The site on this target poses a mixed chemical problem. One part is a run of strand residues with greasy side chains, which rewards snug nonpolar contact. Beside it lies a helix studded with lysines, which invites acidic partners, though an acid of the target's own sits among them. A binder has to satisfy both surfaces at once, and also pair with exposed backbone along the strand.

The target is a BrnT family toxin from an unclassified Paracoccus; BrnT proteins are the toxin halves of bacterial toxin-antitoxin pairs. The binder is a nanobody. Structures and outcomes alike were computed by a structure prediction model, and nothing here was measured.

Target sequence: MVFGDQVFEDDNHLIIPSIREIDGEERFKVVGIVGEKLFTGVFVWRGERPRFISVRRSNKGEEKAYRTAC

Starting nanobody: EVQLVESGGGLVQPGGSLRLSCAASGVTSSYNVMGWFRQAPGKGREFVATHFLGTYNSRTNYADSVKGRFTISRDNAGNSVYLQMNSLRAEDTAVYYCLFLPISTGDDDDDDDYWGQGTQVTVSS

Predicted starting complex, target first:
């Protein structure tokens, strides 16, 4: 199981907003490598620390963005 | 639909400089990767430089063959990308293509990217 903090350990991670209509709460996606695979963590900020809502394998668009940017 | 228009290509002598521009229209995502790829006659399209525009920062990446000579940048709105090409060499002769890769803030897994029509750069004595 991959925890969200592990995604942030990738020095090449990407962060973009993740906004859902219902919530209105400002959310973010962090995309990064953990153990040779790409994961996306959805989180909100609680002070200076991320609180993860979910961590999943990155989808095709997120992987392409990561590979193209790095 | 996103449309990309490149400009700034031309004929230049070795050691010269050119600045390429790429303007994107129809953009629906503020977060994206833009960049430049090039294709010389009889060769495949090769990576030159990219610029990632994210929430907190941006990141640039360059092919080894252009590091120290080429600089990628963006306008403040993020809809245009530029490539400053200095110390040009004959090997830099190619058609240069602009890339736009939108990044979804939602759950869709769309990986579509968009390419310009290309602008010719010729480095010759």
């Amino acid at each position: 199981m991959v925890f969200g903090d592990q995604v942030f350990e990738d020095d090449n991670h990407l962060i973009i907003p993740s906004i859902r209509e219902i919530d209105g709460e400002e959310r973010f996606k962090v995309v990064g490598i953990v153990g040779e695979k790409l994961f996306t963590g959805v989180f909100v900020w609680r002070g200076e620390r991320p609180r993860f809502i979910s961590v999943r394998r990155s989808n095709k668009g997120e992987e392409k963005a990561y590979r193209t940017a790095c | 639909e996103v449309q990309l228009v490149e400009s700034g290509g031309g004929l230049v002598q070795p050691g010269g400089s050119l600045r390429l521009s790429c303007a994107a229209s129809g953009v629906t995502s503020s977060y994206n990767v833009m960049g430049w790829f090039r294709q010389a006659p009889g060769k495949g399209r090769e990576f030159v430089a990219t610029h990632f525009l994210g929430t907190y920062n941006s990141r640039t990446n360059y092919a080894d063959s252009v590091k120290g000579r080429f600089t990628i940048s963006r306008d403040n709105a993020g809809n245009s990308v530029y490539l400053q090409m200095n110390s040009l060499r004959a090997e830099d002769t190619a058609v240069y293509y602009c890339l736009f890769l939108p990044i979804s803030t939602g759950d869709d897994d769309d990986d579509d990217d968009y390419w310009g029509q290309g602008t010719q750069v010729t480095v010759s004595s």

Numbering is sequential along each chain, not an antibody scheme. In the starting model, the binder's Y31, F52, T55, Y56 and I103 covered the target's greasy strand around I15, I16 and P17. The acidic end of CDR3, D108 to D113, ran along the helix carrying K60 and K64.

Variant 1: Y31->L, Y56->W, I103->M

In the parent, Y31 in CDR1 lay against the target's I16 and P17. Y56 in CDR2 covered I15 and W45 and hydrogen-bonded to W45, while I103 in CDR3 sat on I16 and A65. Looking at these three mutations together, the predicted binding verdict was strongly unfavorable. The model could not place the variant reliably, so its new contacts can't be read. One plausible factor is that tryptophan lacks the tyrosine hydroxyl at position 56. The parent was kept.

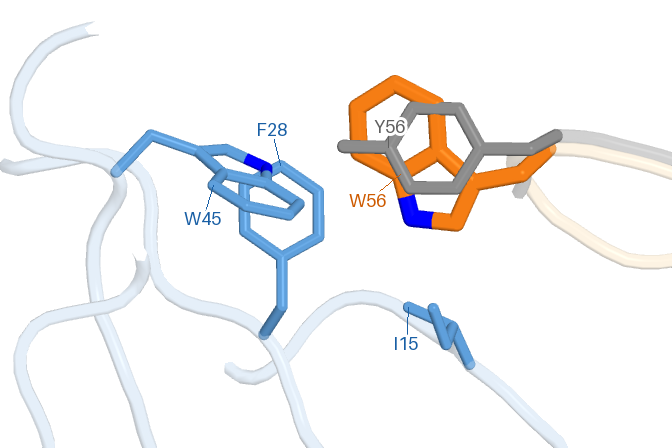
Close-up of Y56->W laid onto the parent's pose, with the old side chain in gray, the new one in orange and the target's I15, F28 and W45 in blue. In every panel, a dashed line is a polar contact in that particular model; a bond that most other predictions lack is treated as absent in the text.

Variant 2: D108->Y

D108 in CDR3 used its backbone to hydrogen-bond to the target's N59. Following this single mutation, predicted binding to the target was reduced. Y108 hardly met N59, and the backbone bond was gone. Nearby, D109 gained a side-chain hydrogen bond to the backbone of G61, but D113 lost its packing against K64. The bulk of tyrosine probably disturbed a stretch of loop that had been held close by its backbone. The parent was unchanged.

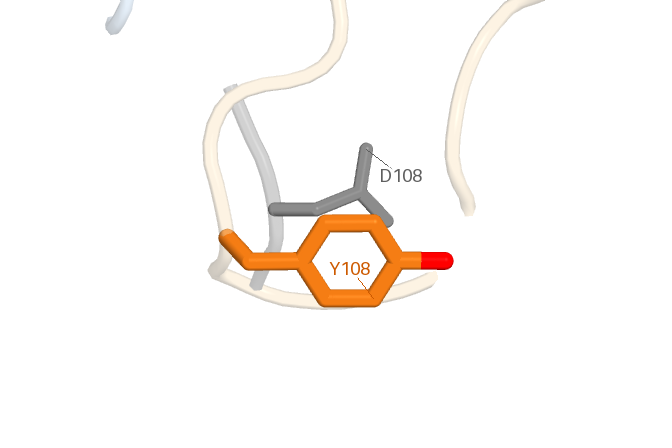
Close-up of D108->Y, where no target residue is close enough to be drawn.

Variant 3: F52->Y, D111->L

F52 in CDR2 filled a greasy patch made by the target's L14, I16 and A69. D111 in CDR3 lay along K60 and K64, with a backbone hydrogen bond to K64. The pair was likely, relative to the parent, to be highly detrimental to binding the target, according to the model. No trustworthy placement emerged, so the contacts give no explanation. A hydroxyl added at a greasy patch may have carried a cost, but the two mutations can't be separated. Neither was carried forward.

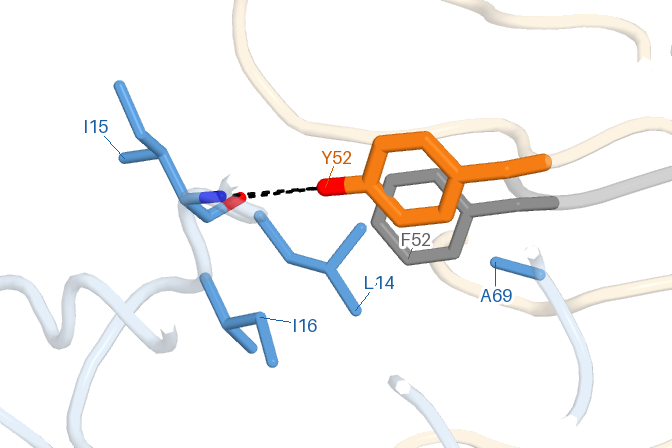
Close-up of F52->Y with the target's L14, I15, I16 and A69.

Variant 4: F52->L, T105->D

F52 still covered L14, I16 and A69, and T105 in CDR3 touched the target's P17. Incorporating both mutations was predicted to reduce affinity greatly. Again the complex could not be placed with any certainty. Leucine is greasy but smaller and not aromatic, so it may have filled the F52 patch poorly; the charge at 105 is an equally open suspect. The parent stayed as it was.

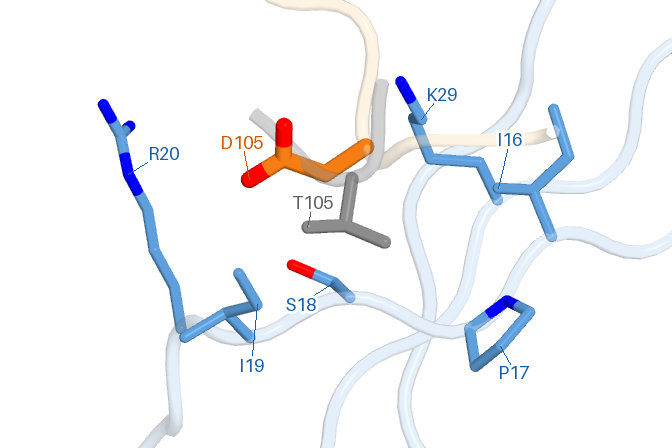
Close-up of T105->D with the target's I16, P17, S18, I19, R20 and K29.

Variant 5: I103->L, D109->G

I103 touched I16 and A65, and D109 lay against N59 and K60 on the target. The binder was changed by both mutations, and what followed for predicted binding was impairment. L103 kept the same two neighbors. G109 formed a backbone-to-backbone hydrogen bond with G61, but D108 lost its bond to N59 and Y31 lost I16. D107 also ended up near the target's E62, and that meeting of like charges is a reasonable suspect. Neither mutation was kept.

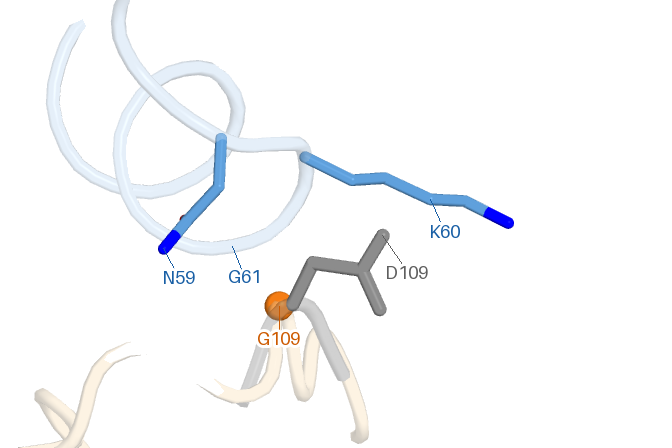
Close-up of D109->G with the target's N59, K60 and G61.

Variant 6: T55->V, D111->T

T55 in CDR2 paired with I15 through its backbone, added a side-chain hydrogen bond to the I15 backbone, and touched I15 and F28. D111 held its place along K60 and K64. Looking at this pair, the predicted verdict was neutral. V55 kept the backbone pairing, lost the side-chain bond and spread over I15, I16, P17 and F28. T111 reproduced every contact of D111, while D109 lost N59. Extra greasy contact at 55 may have paid for the missing hydrogen bond. With no clear gain, the parent was retained.

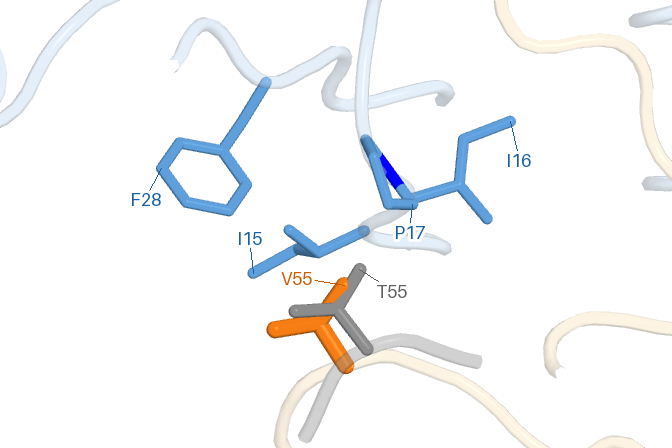
Close-up of T55->V with the target's I15, I16, P17 and F28.

Variant 7: Y31->I, L99->Y

Y31 rested on I16 and P17, while L99 in CDR3 only grazed the target's T68. Following these mutations, predicted binding was sharply reduced. The model gave no dependable arrangement, so the contacts don't explain the result. A larger, more polar residue at 99 may have been hard to accommodate, but that is only a guess. The parent was unchanged.

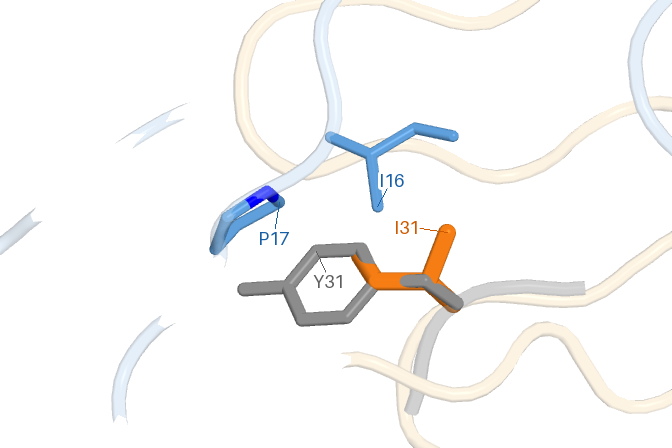
Close-up of Y31->I with the target's I16 and P17.

Variant 8: T55->P, R59->L

T55 made the I15 and F28 contacts described above. R59 in CDR2 reached the backbone of the target's N12 and H13 with side-chain hydrogen bonds and lay against N12. Together the mutations were likely, relative to the parent, to be highly beneficial for binding the target, in the model's estimate. P55 gave up both hydrogen bonds to I15 but spread over I15, I16, P17 and F28, and L59 touched N12 and L14. N57 gained side-chain bonds to the backbone of H13 and I15, and T50 switched its bond from the T68 backbone to that of A69. Y31 lost I16, and N61 lost its bond to C70. Added nonpolar contact is the likeliest reason, though the two mutations can't be ranked. Both were carried forward in a new parent.

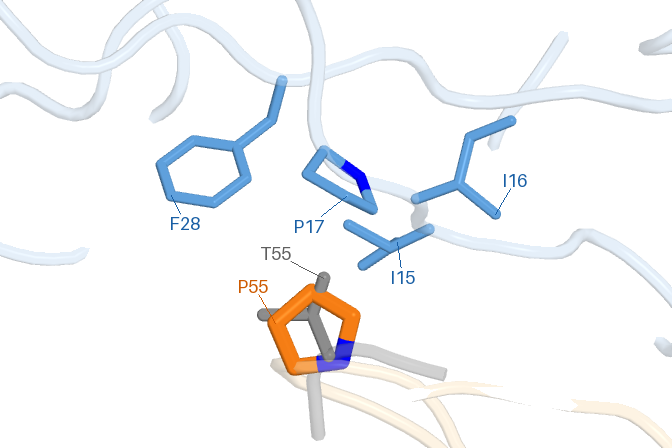
Close-up of T55->P with the target's I15, I16, P17 and F28.

Variant 9: T50->W, L99->Y, T105->L

In the new parent, T50 in CDR2 hydrogen-bonded to the A69 backbone and L99 touched T68. T105 lay on P17 and S18 and paired with I19, backbone to backbone. Incorporating all three mutations was predicted to reduce affinity greatly. No reliable placement was found. Tryptophan is far larger than the threonine it replaced at 50 and may simply not have fitted. None was kept.

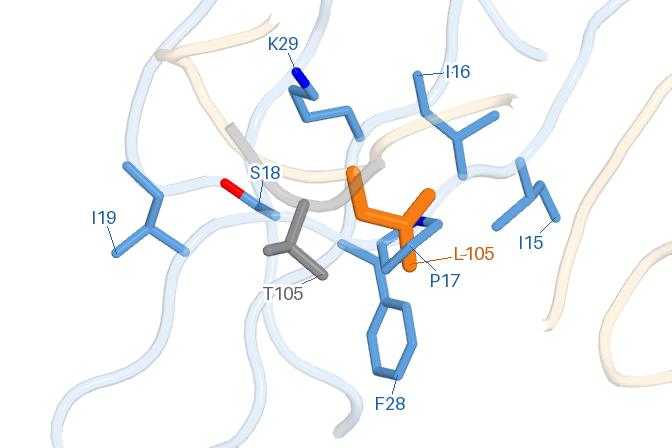
Close-up of T105->L laid onto the parent's pose, with the target's I15, I16, P17, S18, I19, F28 and K29.

Variant 10: Y31->T

Y31 now touched only P17. The binder was changed by this one mutation, and what followed for predicted binding was enhancement. T31 met both I16 and P17, although P55 lost I15 and L99 lost T68. The contact changes are mixed and don't fully explain the gain; a small, polar side chain may suit this edge better than a bulky ring. T31 joined P55 and L59 in the parent.

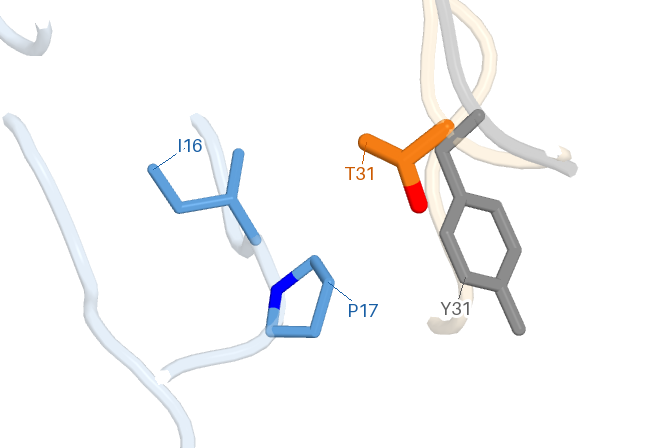
Close-up of Y31->T with the target's I16 and P17.

Variant 11: T31->F, P102->E, T105->W

T31 touched I16 and P17, and P102 in CDR3 had no steady partner. T105 lay on P17, S18 and I19 and paired with the I19 backbone. Looking at the three together, the predicted verdict was strongly unfavorable. F31 and W105 each met only P17, E102 still had no steady partner, and L101 gained A65. Two large aromatics finding so little surface is a likely part of the problem. The parent was kept.

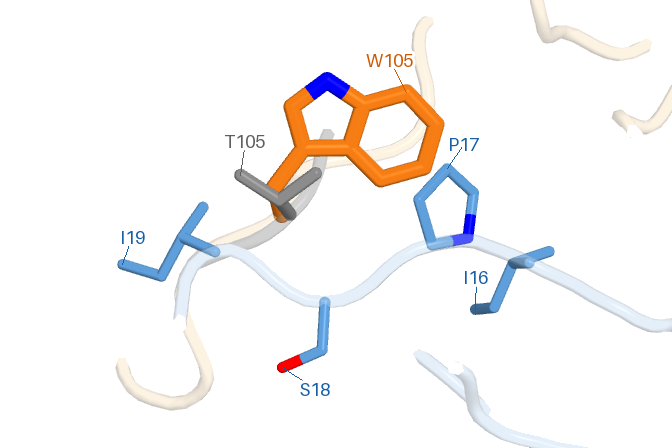
Close-up of T105->W with the target's I16, P17, S18 and I19.

Variant 12: F52->N, D107->E, D111->F

F52 covered L14, I16 and A69, D107 only brushed I19 and N59, and D111 bonded to K64 through its backbone. Following these mutations, predicted binding was sharply reduced. The model offered no settled placement. Polar asparagine was probably a poor substitute for phenylalanine against a greasy patch, but the other two changes can't be cleared. None was carried forward.

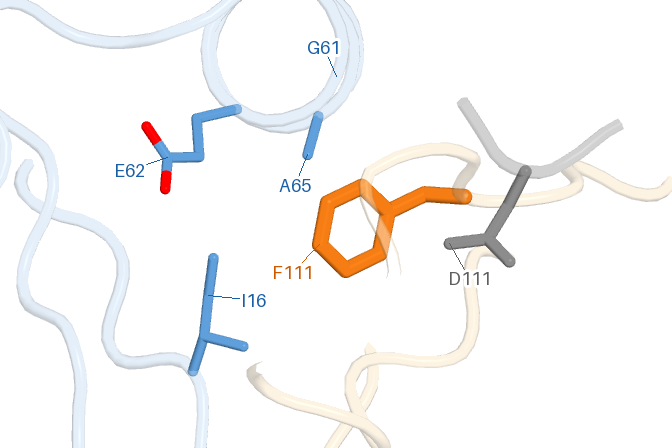
Close-up of D111->F with the target's I16, G61, E62 and A65.

Variant 13: T31->Y, V33->I, F52->Y

T31 touched I16 and P17, V33 in CDR1 lay against T68 and A69, and F52 held its usual patch. The trio was likely, relative to the parent, to be highly detrimental to binding the target, by the model's reckoning. Y31 kept only P17. I33 added A65, but I103 lost it, and T50 gained contact with A69. Y52 kept L14 and gained a side-chain hydrogen bond to the I15 backbone, yet lost I16 and A69. That loss of greasy contact may have outweighed the new bond. The parent stood.

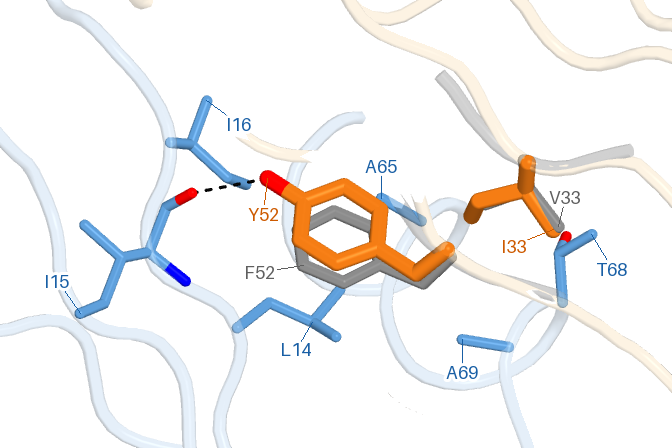
Close-up of F52->Y and V33->I with the target's L14, I15, I16, A65, T68 and A69.

Variant 14: T31->F, T105->W

This pair had appeared before alongside P102->E; here P102 was left alone. T31 touched I16 and P17, and T105 lay on P17, S18 and I19 with its backbone pairing to I19. Incorporating both was predicted to reduce affinity, though less severely than the earlier trio did. W105 now spread over P17, S18, R20, E26 and F28, but F31 again lost I16. I103 exchanged A65 for P17, while P55 regained I15 and L99 regained T68. The bulky ring at 31 is the likelier weak point. Neither mutation was kept.

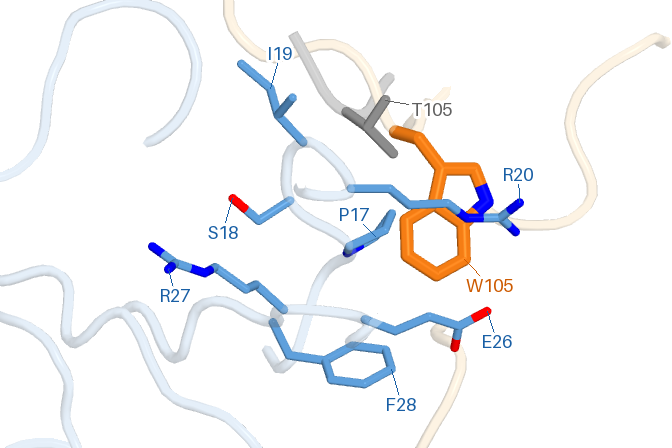
Close-up of T105->W with the target's P17, S18, I19, R20, E26, R27 and F28.

Variant 15: P102->E, T105->W, D111->Y

P102 had no steady partner, T105 made its P17, S18 and I19 contacts, and D111 bonded to K64 through its backbone. The binder was changed by all three, and what followed for predicted binding was enhancement. Y111 kept the K64 bond, touched I16, G61 and A65, and hydrogen-bonded to K29. W105 covered P17, S18, I19, R20, E26 and F28, and E102 remained without a steady partner. G106 and D107 gained hydrogen bonds to S18, and L101 gained A65, while P55 lost P17. Tyrosine's mix of ring and hydroxyl probably helped at 111, but the credit can't be assigned from this variant alone. All three entered the parent.

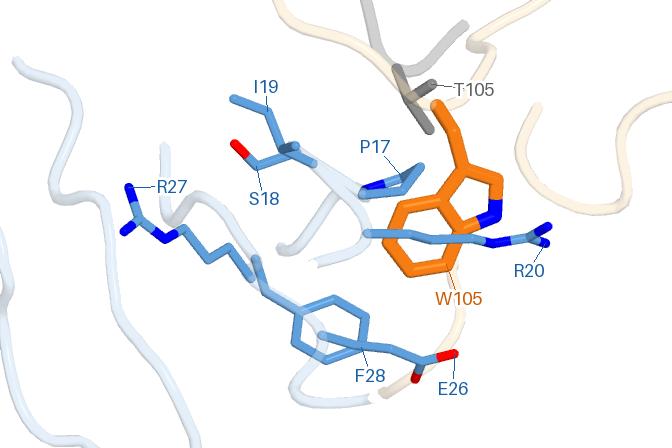
Close-up of T105->W with the target's P17, S18, I19, R20, E26, R27 and F28.

Variant 16: W105->T

W105 made the broad contact just described. Looking at its reversal to threonine, the predicted verdict was neutral. T105 touched only P17 and S18, and the G106 and D107 bonds to S18 disappeared. P55 regained P17, and the salt bridge to the target's K29 passed from D107 to D108, which may have helped offset the losses. W105 therefore seems not to have driven the previous gain, leaving P102->E and D111->Y, alone or together, as likelier sources. The parent kept W105.

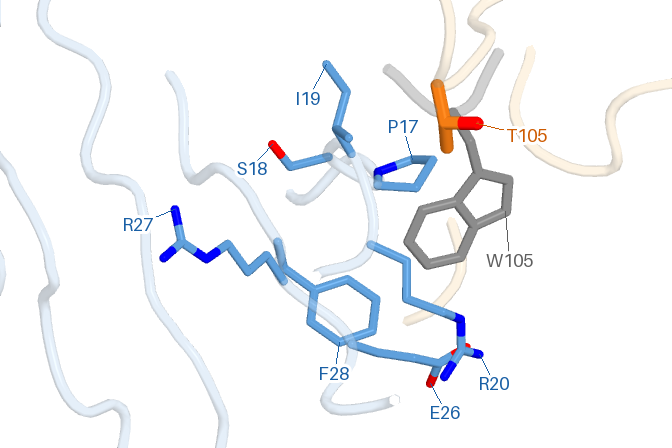
Close-up of W105->T with the target's P17, S18, I19, R20, E26, R27 and F28.

The best design overall was variant 15, predicted to bind far better than the start. It carries Y31->T, T55->P, R59->L, P102->E, T105->W and D111->Y.

Final nanobody: EVQLVESGGGLVQPGGSLRLSCAASGVTSSTNVMGWFRQAPGKGREFVATHFLGPYNSLTNYADSVKGRFTISRDNAGNSVYLQMNSLRAEDTAVYYCLFLEISWGDDDDYDDYWGQGTQVTVSS

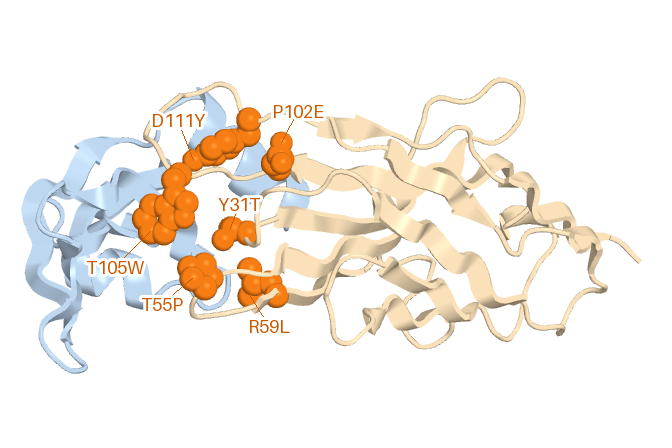
The whole final complex, with the target in pale blue, the binder in pale orange and the side chains that differ from the start as orange spheres.

What this target wants from a binder

The predictions favor a greasy, aromatic center. F52 belongs against L14, I16 and A69: tyrosine, leucine and asparagine there all appeared in failing variants, though never alone. Around it, proline at 55 and leucine at 59 came in together with a large predicted gain, so both are worth keeping as a pair. Y56, which covers I15, F28 and W45, and I103, on I16, are best left in place, since their replacements appeared only in losing combinations.

At 31, the predictions favor small, polar threonine. It beat tyrosine directly, and leucine, isoleucine and phenylalanine appeared only in losing combinations. Position 105 tolerates either threonine or tryptophan, so wide contact there need not bring stronger predicted binding.

Toward the lysines, the binder's D107 and D113 form salt bridges with K29 and K64. D108 should not become tyrosine, the one clear single-mutation loss, and D109 is safer kept. Position 111 is more permissive: threonine was neutral as part of a pair, and tyrosine, which reaches K29, came with a gain, while leucine and phenylalanine appeared in failures. Things to avoid are polar groups facing the F52 patch, bulk at 31 or 50, tyrosine at 99, and acids drifting toward the target's E62.